# Fitting a minibinder to a Psychromonas phosphatase

How can a small protein grip a surface that mixes oily side chains, charged groups and exposed backbone? This site on a phosphatase from Psychromonas poses that problem. Covering nonpolar surface is generally favorable, but polar groups that lose their water need new partners.

Target sequence: MCLLLHVFILIRTFSAHFCRFIKTENKMIVSKALLFDLDGTLVDTTAAVEQLWLHWANKHGLDKEAILSEIHGTPGEYIVKKFAPHLDLEAELDLLFAHEEKLVEHVIAIPGAKEMLEQLGDMPWGIVTMSTKSSALKKLKIAGLPIPHVLVSADDVLQGKPHPAPYLKAAQWLDICPEQCLVFEDAKAGITSGINAGMSVIQIMHAAHSPVFADSHHHFQDWCGVQIEQQKETIFINKQLR

Starting minibinder, 68 residues: EVDYRMLDFVEPDPDAPPERRRYLRRFLRLRRLLRAHPEGSPEFRRYAREFQRTFERYKRYRRRVSPF

The two are predicted to dock like this:
């Protein structure tokens, strides 16, 4: 109660820099809008990506363990060139993309994501993803997650993450200043995208495809114990039982 | 229907791979051409179609160089 009053007064008088220092003691994080990455942040695609590459490895008689050790966060072109340089790269990638669309059924919500999103009500929020719009909508449906009014997909931007354009477009669609947005991301490219947009970034660790990125402002293991409330136009986020 | 306003965020990237740089130059040119003509004009519609075709090719390129 008293800490929230001090934070409110300081935000109005001084920079957000002071607000970040106060957050370290109470994990109280403030913003005017919430912007969520999809894959690795709200949904876990790990099993789907692994099934995709295992099927491909079986098809071509390739070393499954070696392939699985490299696939997460790695361009598909690199994997195909490395493990099957004798195959037609573009033909194999087309088949992989077609198969990926069928595997979306294995997508699940990150723990606590549904309950966290249910707290938002009419708060300004959006999803910013490098998935296509159709793939993002299907992932949300399969995972049982709500569809936001603001959904920026790969179909909406020319320069994707780590470029700031995806997050800047989301802020524009919400009509909220970028500096007042809080980003949730799991990967280096997305964290860099949010930072370059002038936003604060919290890293989500559940998918475990990346280490804690030093440029992130904070990190959560998952969404369990996350509490969100709004006072006037300010959104307050706290995580208990990390 | 492709939203040409996504061109408002495009920037040069001299450190990008050569193929991405070629696409970015095409998009910057298309942004200039679309801005030079009234929305709904024959010229605007022609450049909007060119943008749509270029964007479809660029999306295939972008998927190829991205993780699954």
């Amino acid at each position: 109660m008293c800490l929230l009053l001090h934070v409110f007064i300081l935000i109005r008088t001084f920079s957000a820099h002071f607000c970040r220092f106060i957050k370290t003691e109470n994990k109280m994080i403030v913003s005017k809008a919430l912007l969520f990455d999809l894959d690795g942040t709200l949904v876990d695609t790990t099993a789907a990506v692994e099934q995709l590459w295992l099927h491909w490895a079986n098809k071509h008689g390739l070393d499954k363990e070696a392939i699985l050790s490299e696939i997460h966060g790695t361009p598909g072109e690199y994997i195909v060139k490395k493990f099957a340089p004798h195959l037609d790269l573009e033909a194999e990638l087309d088949l992989l993309f077609a198969h990926e669309e069928k595997l979306v059924e294995h997508v699940i919500a990150i723990p606590g994501a549904k309950e966290m999103l249910e707290q938002l009500g009419d708060m300004p929020w959006g999803i910013v993803t490098m998935s296509t719009k159709s793939s993002a909508l299907k992932k949300l449906k399969i995972a049982g997650l709500p569809i936001p009014h603001v959904l920026v997909s790969a179909d909406d931007v020319l320069q994707g993450k780590p470029h700031p354009a995806p997050y800047l477009k989301a802020a524009q669609w919400l009509d909220i200043c970028p500096e007042q947005c809080l980003v949730f991301e799991d990967a280096k490219a997305g964290i860099t995208s949010g930072i370059n947009a002038g936003m604060s970034v919290i890293q989500i660790m559940h998918a475990a495809h990346s280490p804690v990125f030093a440029d992130s402002h904070h990190h959560f293991q998952d969404w369990c114990g996350v509490q969100i409330e709004q006072q006037k136009e300010t959104i307050f986020i706290n995580k208990q039982l990390r | 229907e492709v939203d040409y306003r996504m061109l408002d965020f495009v920037e040069p990237d001299p450190d990008a791979p050569p193929e991405r740089r070629r696409y970015l130059r095409r998009f910057l040119r298309l942004r200039r051409l679309l801005r030079a003509h009234p929305e709904g004009s024959p010229e605007f519609r022609r450049y909007a179609r060119e943008f749509q075709r270029t964007f479809e090719r660029y999306k295939r390129y972008r998927r190829r160089v991205s993780p699954f």

All structures and outcomes here are computed rather than measured, with each effect judged by comparing predicted interfaces.

In the starting model, the binder's three helices gather around a target loop bearing Leu158. The end of helix 3 and the tail reach a second patch, around target Gly76 and Phe97.

## F55M/V65I

What happens when helix 3 trades a ring for methionine and a valine for isoleucine?

Prediction: The modelled interface is about as good as before, and the starting design stays. Binder Phe55 lies against target Asp155 and Leu158, whereas Met55 keeps only Leu158. Binder position 65 grazes target Pro75 and Glu77 with either side chain. Both edits preserve nonpolar character, which may explain the tolerance, although helix 1 rearranges its contacts.

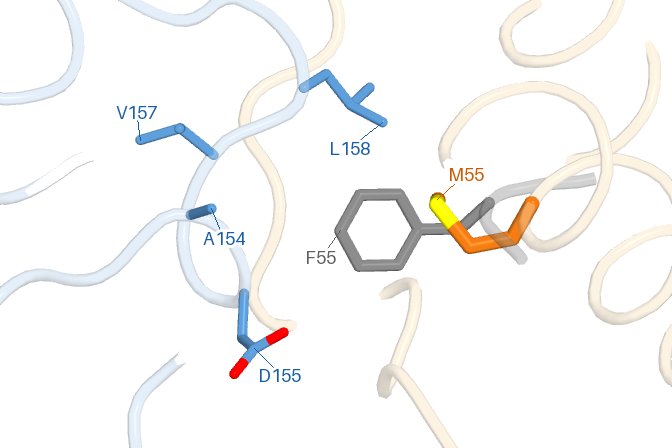
F55M beside target Asp155 and Leu158, with the old side chain gray, the new one orange and target residues blue. Each close-up shows one of several predicted models, with close polar atoms joined by dashes; the text counts only contacts that most of the models share.

## M6R/R63V

How does the design fare with an arginine added to helix 1 and another removed from helix 3?

Prediction: The calculation disfavors this variant, so it is dropped. Binder Met6 rests on target Asp156, Val157 and Leu158. Arg6 instead meets target Trp173 and makes a backbone hydrogen bond to Lys169, in a shifted pose. Binder Val63 still touches target Phe97. A charge may suit the methionine's niche poorly, but either edit could be responsible.

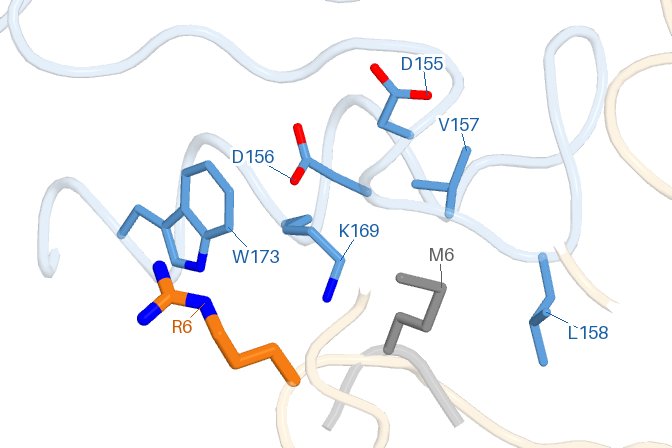
M6R with target Asp156, Val157, Leu158, Lys169 and Trp173.

## M6I/R20M

What follows from isoleucine in helix 1 together with methionine in helix 2?

Prediction: The modelled interface improves, making this the best design so far. Binder Ile6 keeps the contacts with target Asp156, Val157 and Leu158. Binder Met20 brushes target Leu158 and Gln159, whereas Arg20 has no lasting partner. Branched isoleucine may cover the same surface with less freedom to lose, though this pair alone cannot assign the credit.

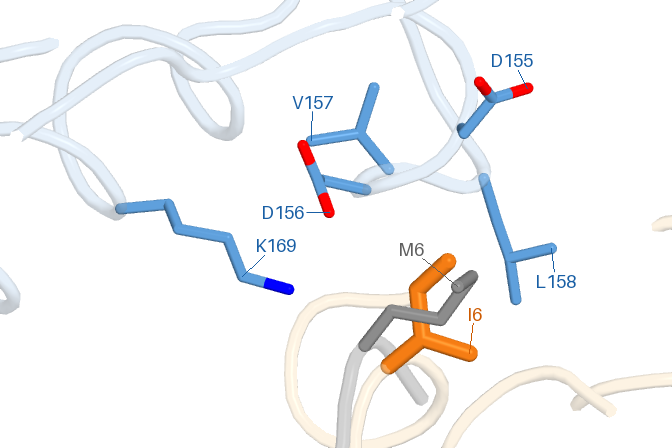
M6I beside target Asp156, Val157 and Leu158.

## I6M/R62I

What if position 6 returns to methionine while Arg62 in helix 3 becomes isoleucine?

Prediction: The modelled interface deteriorates, and neither edit is kept. Binder Arg62 donates hydrogen bonds to the backbone of target Ala154 and Val157, which an isoleucine side chain cannot do, and Ile62 finds no stable contact. Binder Met6 leaves the Asp156 to Leu158 stretch for a backbone hydrogen bond to target Lys169. Binder Glu11 also loses its bonds to target Gln159 and His163, so the disturbance extends beyond the edited positions.

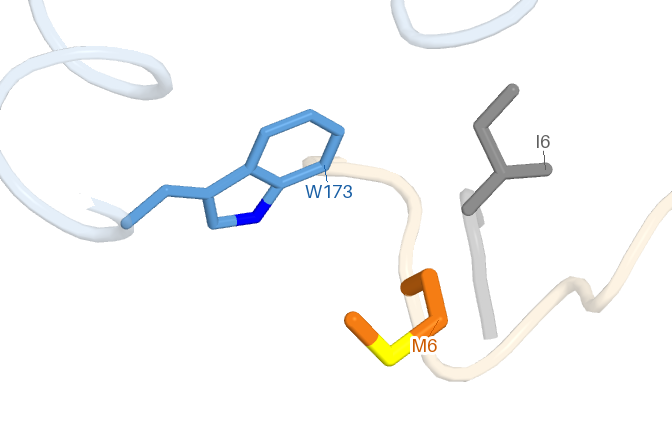
I6M near target Trp173, with the old binder laid onto the new pose.

## L7F/V65T

How does the interface respond to a ring in helix 1 and a hydroxyl at the end of helix 3?

Prediction: This pair is favored by the calculation and carried forward. Binder Phe7 sits against target Leu158 as leucine does, and Thr65, like valine, only skims target Pro75 and Glu77. The gains lie elsewhere: binder Arg5 makes a backbone hydrogen bond to target Lys169, Asp8 bonds to target Gln172, and Phe9 reaches target Ala165. The larger ring may seat helix 1 better, but its effect is not isolated.

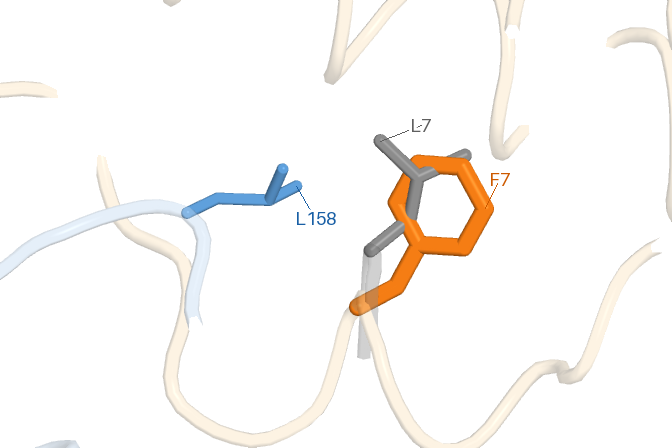
L7F next to target Leu158.

## D8K/R63G

What comes of reversing a charge in helix 1 and placing glycine in helix 3?

Prediction: The modelled interface deteriorates sharply, and the variant is discarded. The hydrogen bond from binder Asp8 to target Gln172 disappears, and Lys8 merely grazes target Leu158. Binder Arg63 lies on target Phe97 and by now forms a salt bridge with Glu100, while Gly63 does neither. Glycine may also loosen the helix, and lysine may be repelled by target Lys169, so both edits are plausible causes.

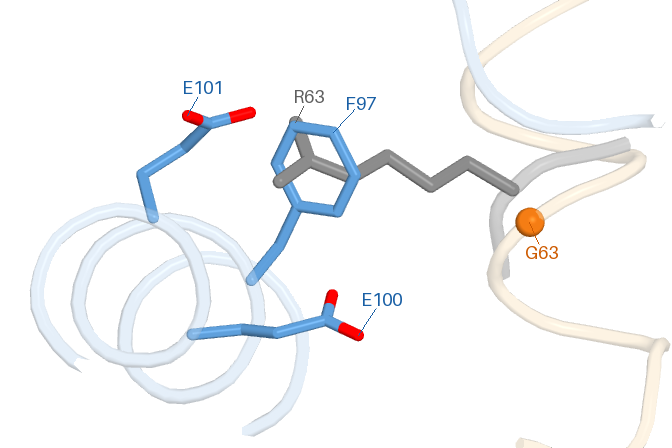
R63G with target Phe97, Glu100 and Glu101.

## I6M

What does methionine at position 6 of helix 1 do as a lone edit?

Prediction: It is disfavored by the calculation, so Ile6 stays. Both side chains touch target Asp156, Val157 and Leu158, and the contacts do not explain the difference. Isoleucine's shape or rigidity may be the reason. The result also suggests that M6I contributes to the earlier gain from M6I/R20M.

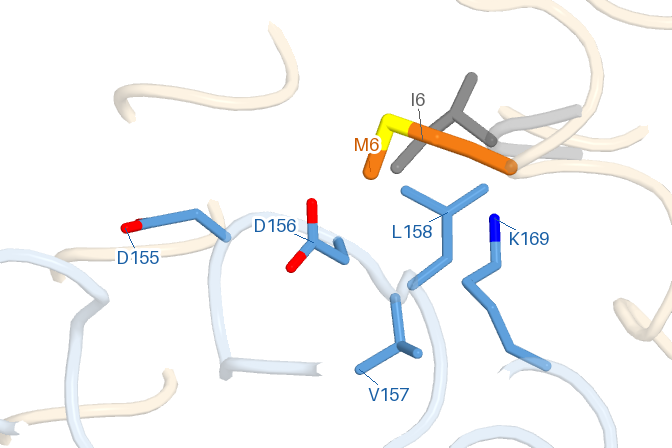
I6M alongside target Asp156, Val157 and Leu158.

## R63I

How does isoleucine compare with arginine at position 63 of helix 3?

Prediction: The modelled interface deteriorates, and arginine is retained. Binder Ile63 preserves the contact with target Phe97 but cannot form the salt bridge to Glu100. Neighboring binder Arg62 also loses touch with target Met130. Arginine probably suits this spot because it offers both a hydrocarbon stem for the ring and a positive tip for the acid. Valine and glycine, from the earlier disfavored pairs, lack that tip too.

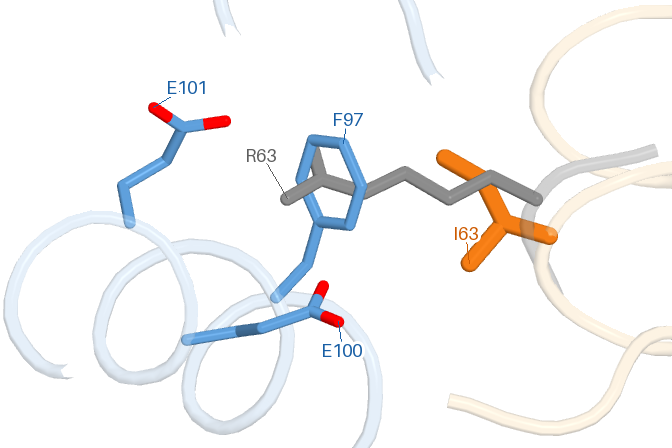
R63I beside target Phe97, Glu100 and Glu101.

## R5S

What is the effect of shrinking Arg5 in helix 1 to serine?

Prediction: The calculation favors serine, which joins the best design so far. Either binder residue makes a backbone hydrogen bond to target Lys169, so the contacts offer no explanation. Removing a positive charge near that lysine could ease repulsion, but this is an inference.

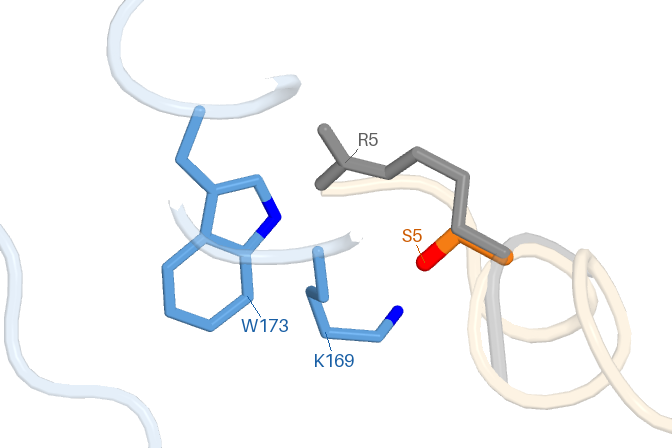
R5S near target Lys169 and Trp173.

## V10I

Does an extra carbon matter in the loop after helix 1?

Prediction: The modelled interface is essentially unchanged, and Val10 remains. Valine and isoleucine at this binder position both lean on target Leu158. They are similarly branched and nonpolar, and the added carbon finds no new partner.

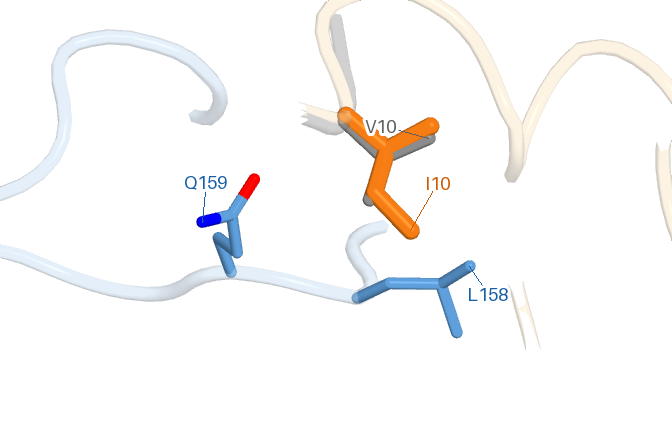
V10I with target Leu158 and Gln159.

## L24F/P67G

What happens with phenylalanine in helix 2 and glycine in place of the tail's proline?

Prediction: This variant is strongly disfavored by the calculation and set aside. Binder Phe24 keeps leucine's contact with target Gln159 and adds Leu158. In the tail, Pro67 fits against target Gly73 and Thr74, whereas Gly67 only brushes target Thr74, Pro75 and Gly76. Proline restricts the backbone and glycine frees it, so a floppier tail is a reasonable explanation, although a cost from the bulkier Phe24 cannot be excluded.

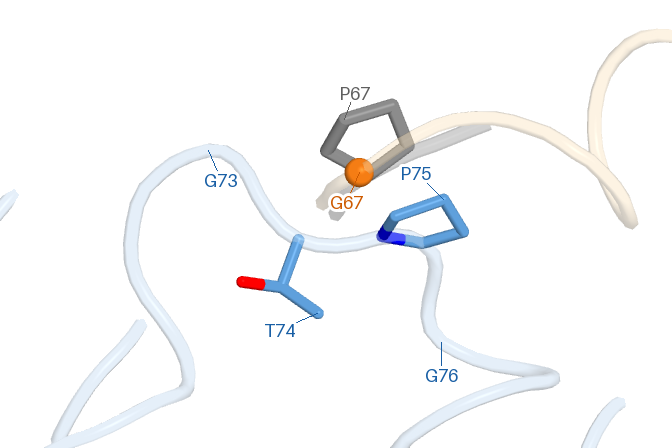
P67G beside the target stretch from Gly73 to Gly76.

## F9K

How does lysine fare in place of phenylalanine in the loop after helix 1?

Prediction: The modelled interface deteriorates greatly, so Phe9 is kept. Its ring spreads across target Ala165, Leu168, Lys169 and Gln172, while Lys9 reaches only Leu168. Binder Glu11 also loses its hydrogen bond and packing with target His163. This helical face of the target seems to need broad nonpolar cover, which a slender, charged chain supplies poorly, especially beside another lysine.

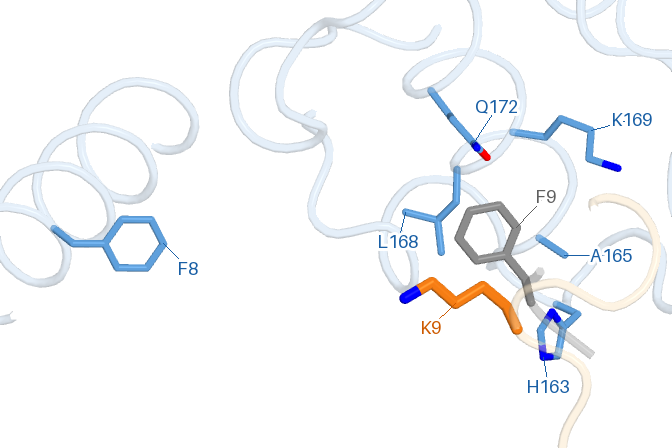
F9K with target His163, Ala165, Leu168, Lys169 and Gln172.

## Y58F

What changes when Tyr58 in helix 3 loses its hydroxyl?

Prediction: The calculation shows no clear preference, and tyrosine stays. Binder Phe58 still rests on target Leu158 but gives up the hydrogen bond to its backbone. The ring therefore appears to be the more useful part. A hydrogen bond can add little when it only repays the cost of separating its partners from water.

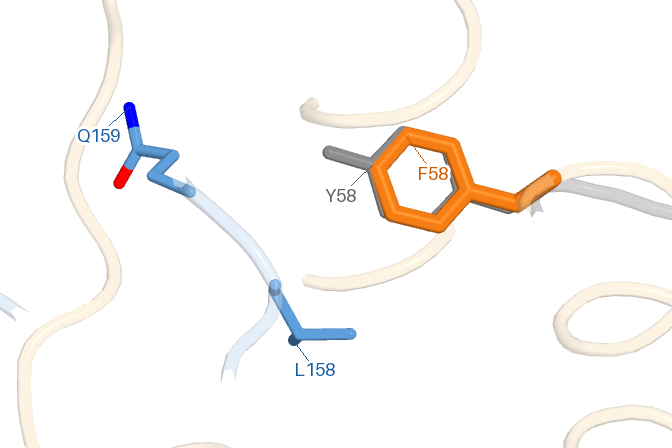
Y58F next to target Leu158 and Gln159.

## S66A/F68R

What if the tail takes alanine for serine and ends in arginine?

Prediction: The pair is disfavored by the calculation and not adopted. Binder Phe68 nestles among target Leu52, Trp53, Gly76, Leu96, Phe97 and Glu100. Arg68 exchanges this for a salt bridge to target Glu100 and a backbone hydrogen bond with Thr74. Binder Ala66 loses serine's backbone bond with target Gly76. The new polar links probably cannot replace a ring in a largely hydrophobic pocket, though the edits are not tested separately.

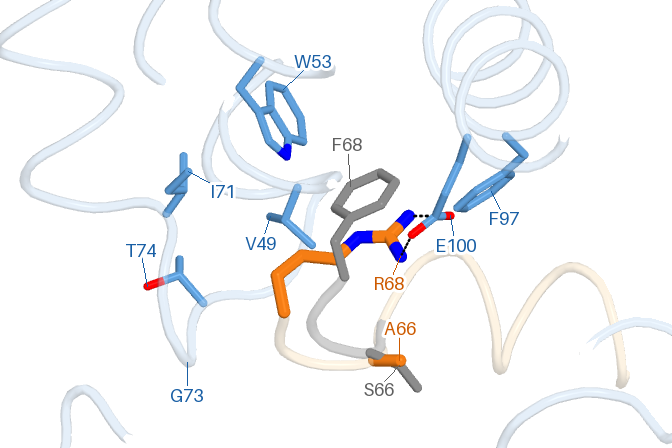
S66A/F68R near target Trp53, Thr74, Phe97 and Glu100, with the old binder laid onto the new pose.

## F27L

How does leucine compare with phenylalanine at position 27 of helix 2?

Prediction: With leucine the modelled interface deteriorates, so Phe27 remains. The ring presses on target Leu158, which the smaller side chain scarcely reaches. Other contacts shift both ways: binder Lys59 gains a salt bridge to target Asp155, while binder Glu11 loses its bond to target His163. Reach seems to matter here as well as nonpolar character.

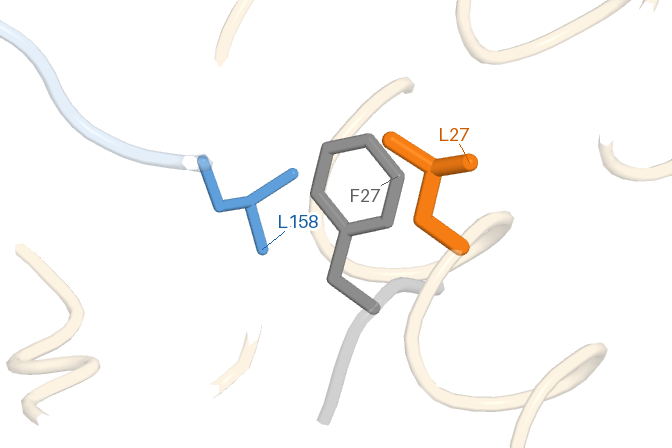
F27L beside target Leu158.

## R62L

What results from replacing Arg62 in helix 3 with leucine alone?

Prediction: The calculation disfavors the edit, and arginine stays. Binder Arg62 touches target Met130 and Ala154 and hydrogen bonds to the backbone of Ala154 and Val157. Leu62 has no persistent contact, and a new salt bridge between binder Lys59 and target Asp155 does not make up the difference. Together with the variant containing R62I, this suggests a need for a long hydrogen bond donor.

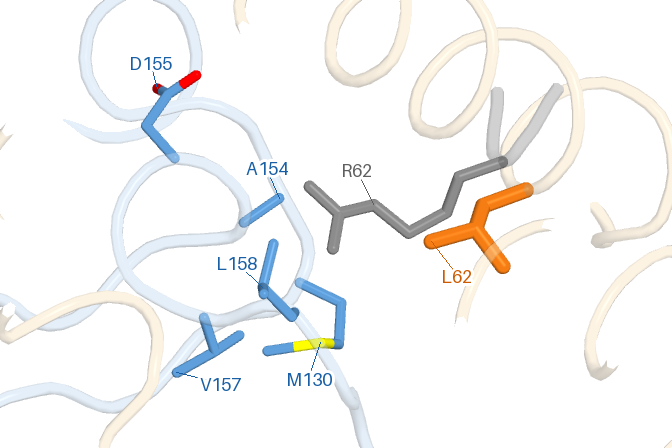
R62L with target Met130, Ala154, Asp155 and Val157.

## R5S/M6I/L7F/R20M/V65T

The best design overall carries these five edits: EVDYSIFDFVEPDPDAPPEMRRYLRRFLRLRRLLRAHPEGSPEFRRYAREFQRTFERYKRYRRRTSPF

It is strongly favored by the calculation over the starting design, and its interface is predicted with confidence, though real binding is unknown.

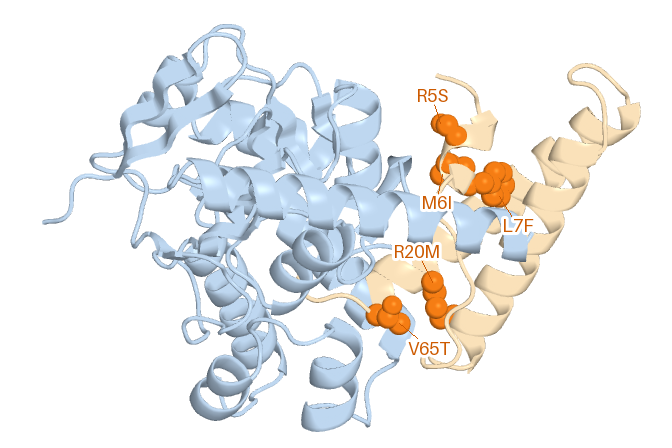
The whole final complex, with the target pale blue, the binder pale orange and side chains that differ from the start as orange spheres.

## What this target wants from a binder

The predictions favor a nonpolar collar around target Leu158, formed by binder Ile6, Phe7, Val10, Phe27, Phe51, Phe55 and Tyr58. Isoleucine is preferred to methionine at position 6, and phenylalanine to leucine at 27, while positions 10, 55 and 58 tolerate the conservative edits tried. Nearby, the target helix bearing Lys169 is best matched by a ring at binder position 9 and by serine rather than arginine at 5.

Along helix 3, the predictions favor arginine at 62 for the target's backbone, and at 63 for target Phe97 and Glu100. They also support keeping binder Asp8, Ser66, Pro67 and the pocket-filling Phe68, although that evidence comes from paired edits. The changes to avoid in these models are a positive charge in place of a nonpolar contact, an aliphatic side chain at 62 or 63, and probably glycine at 63 or 67.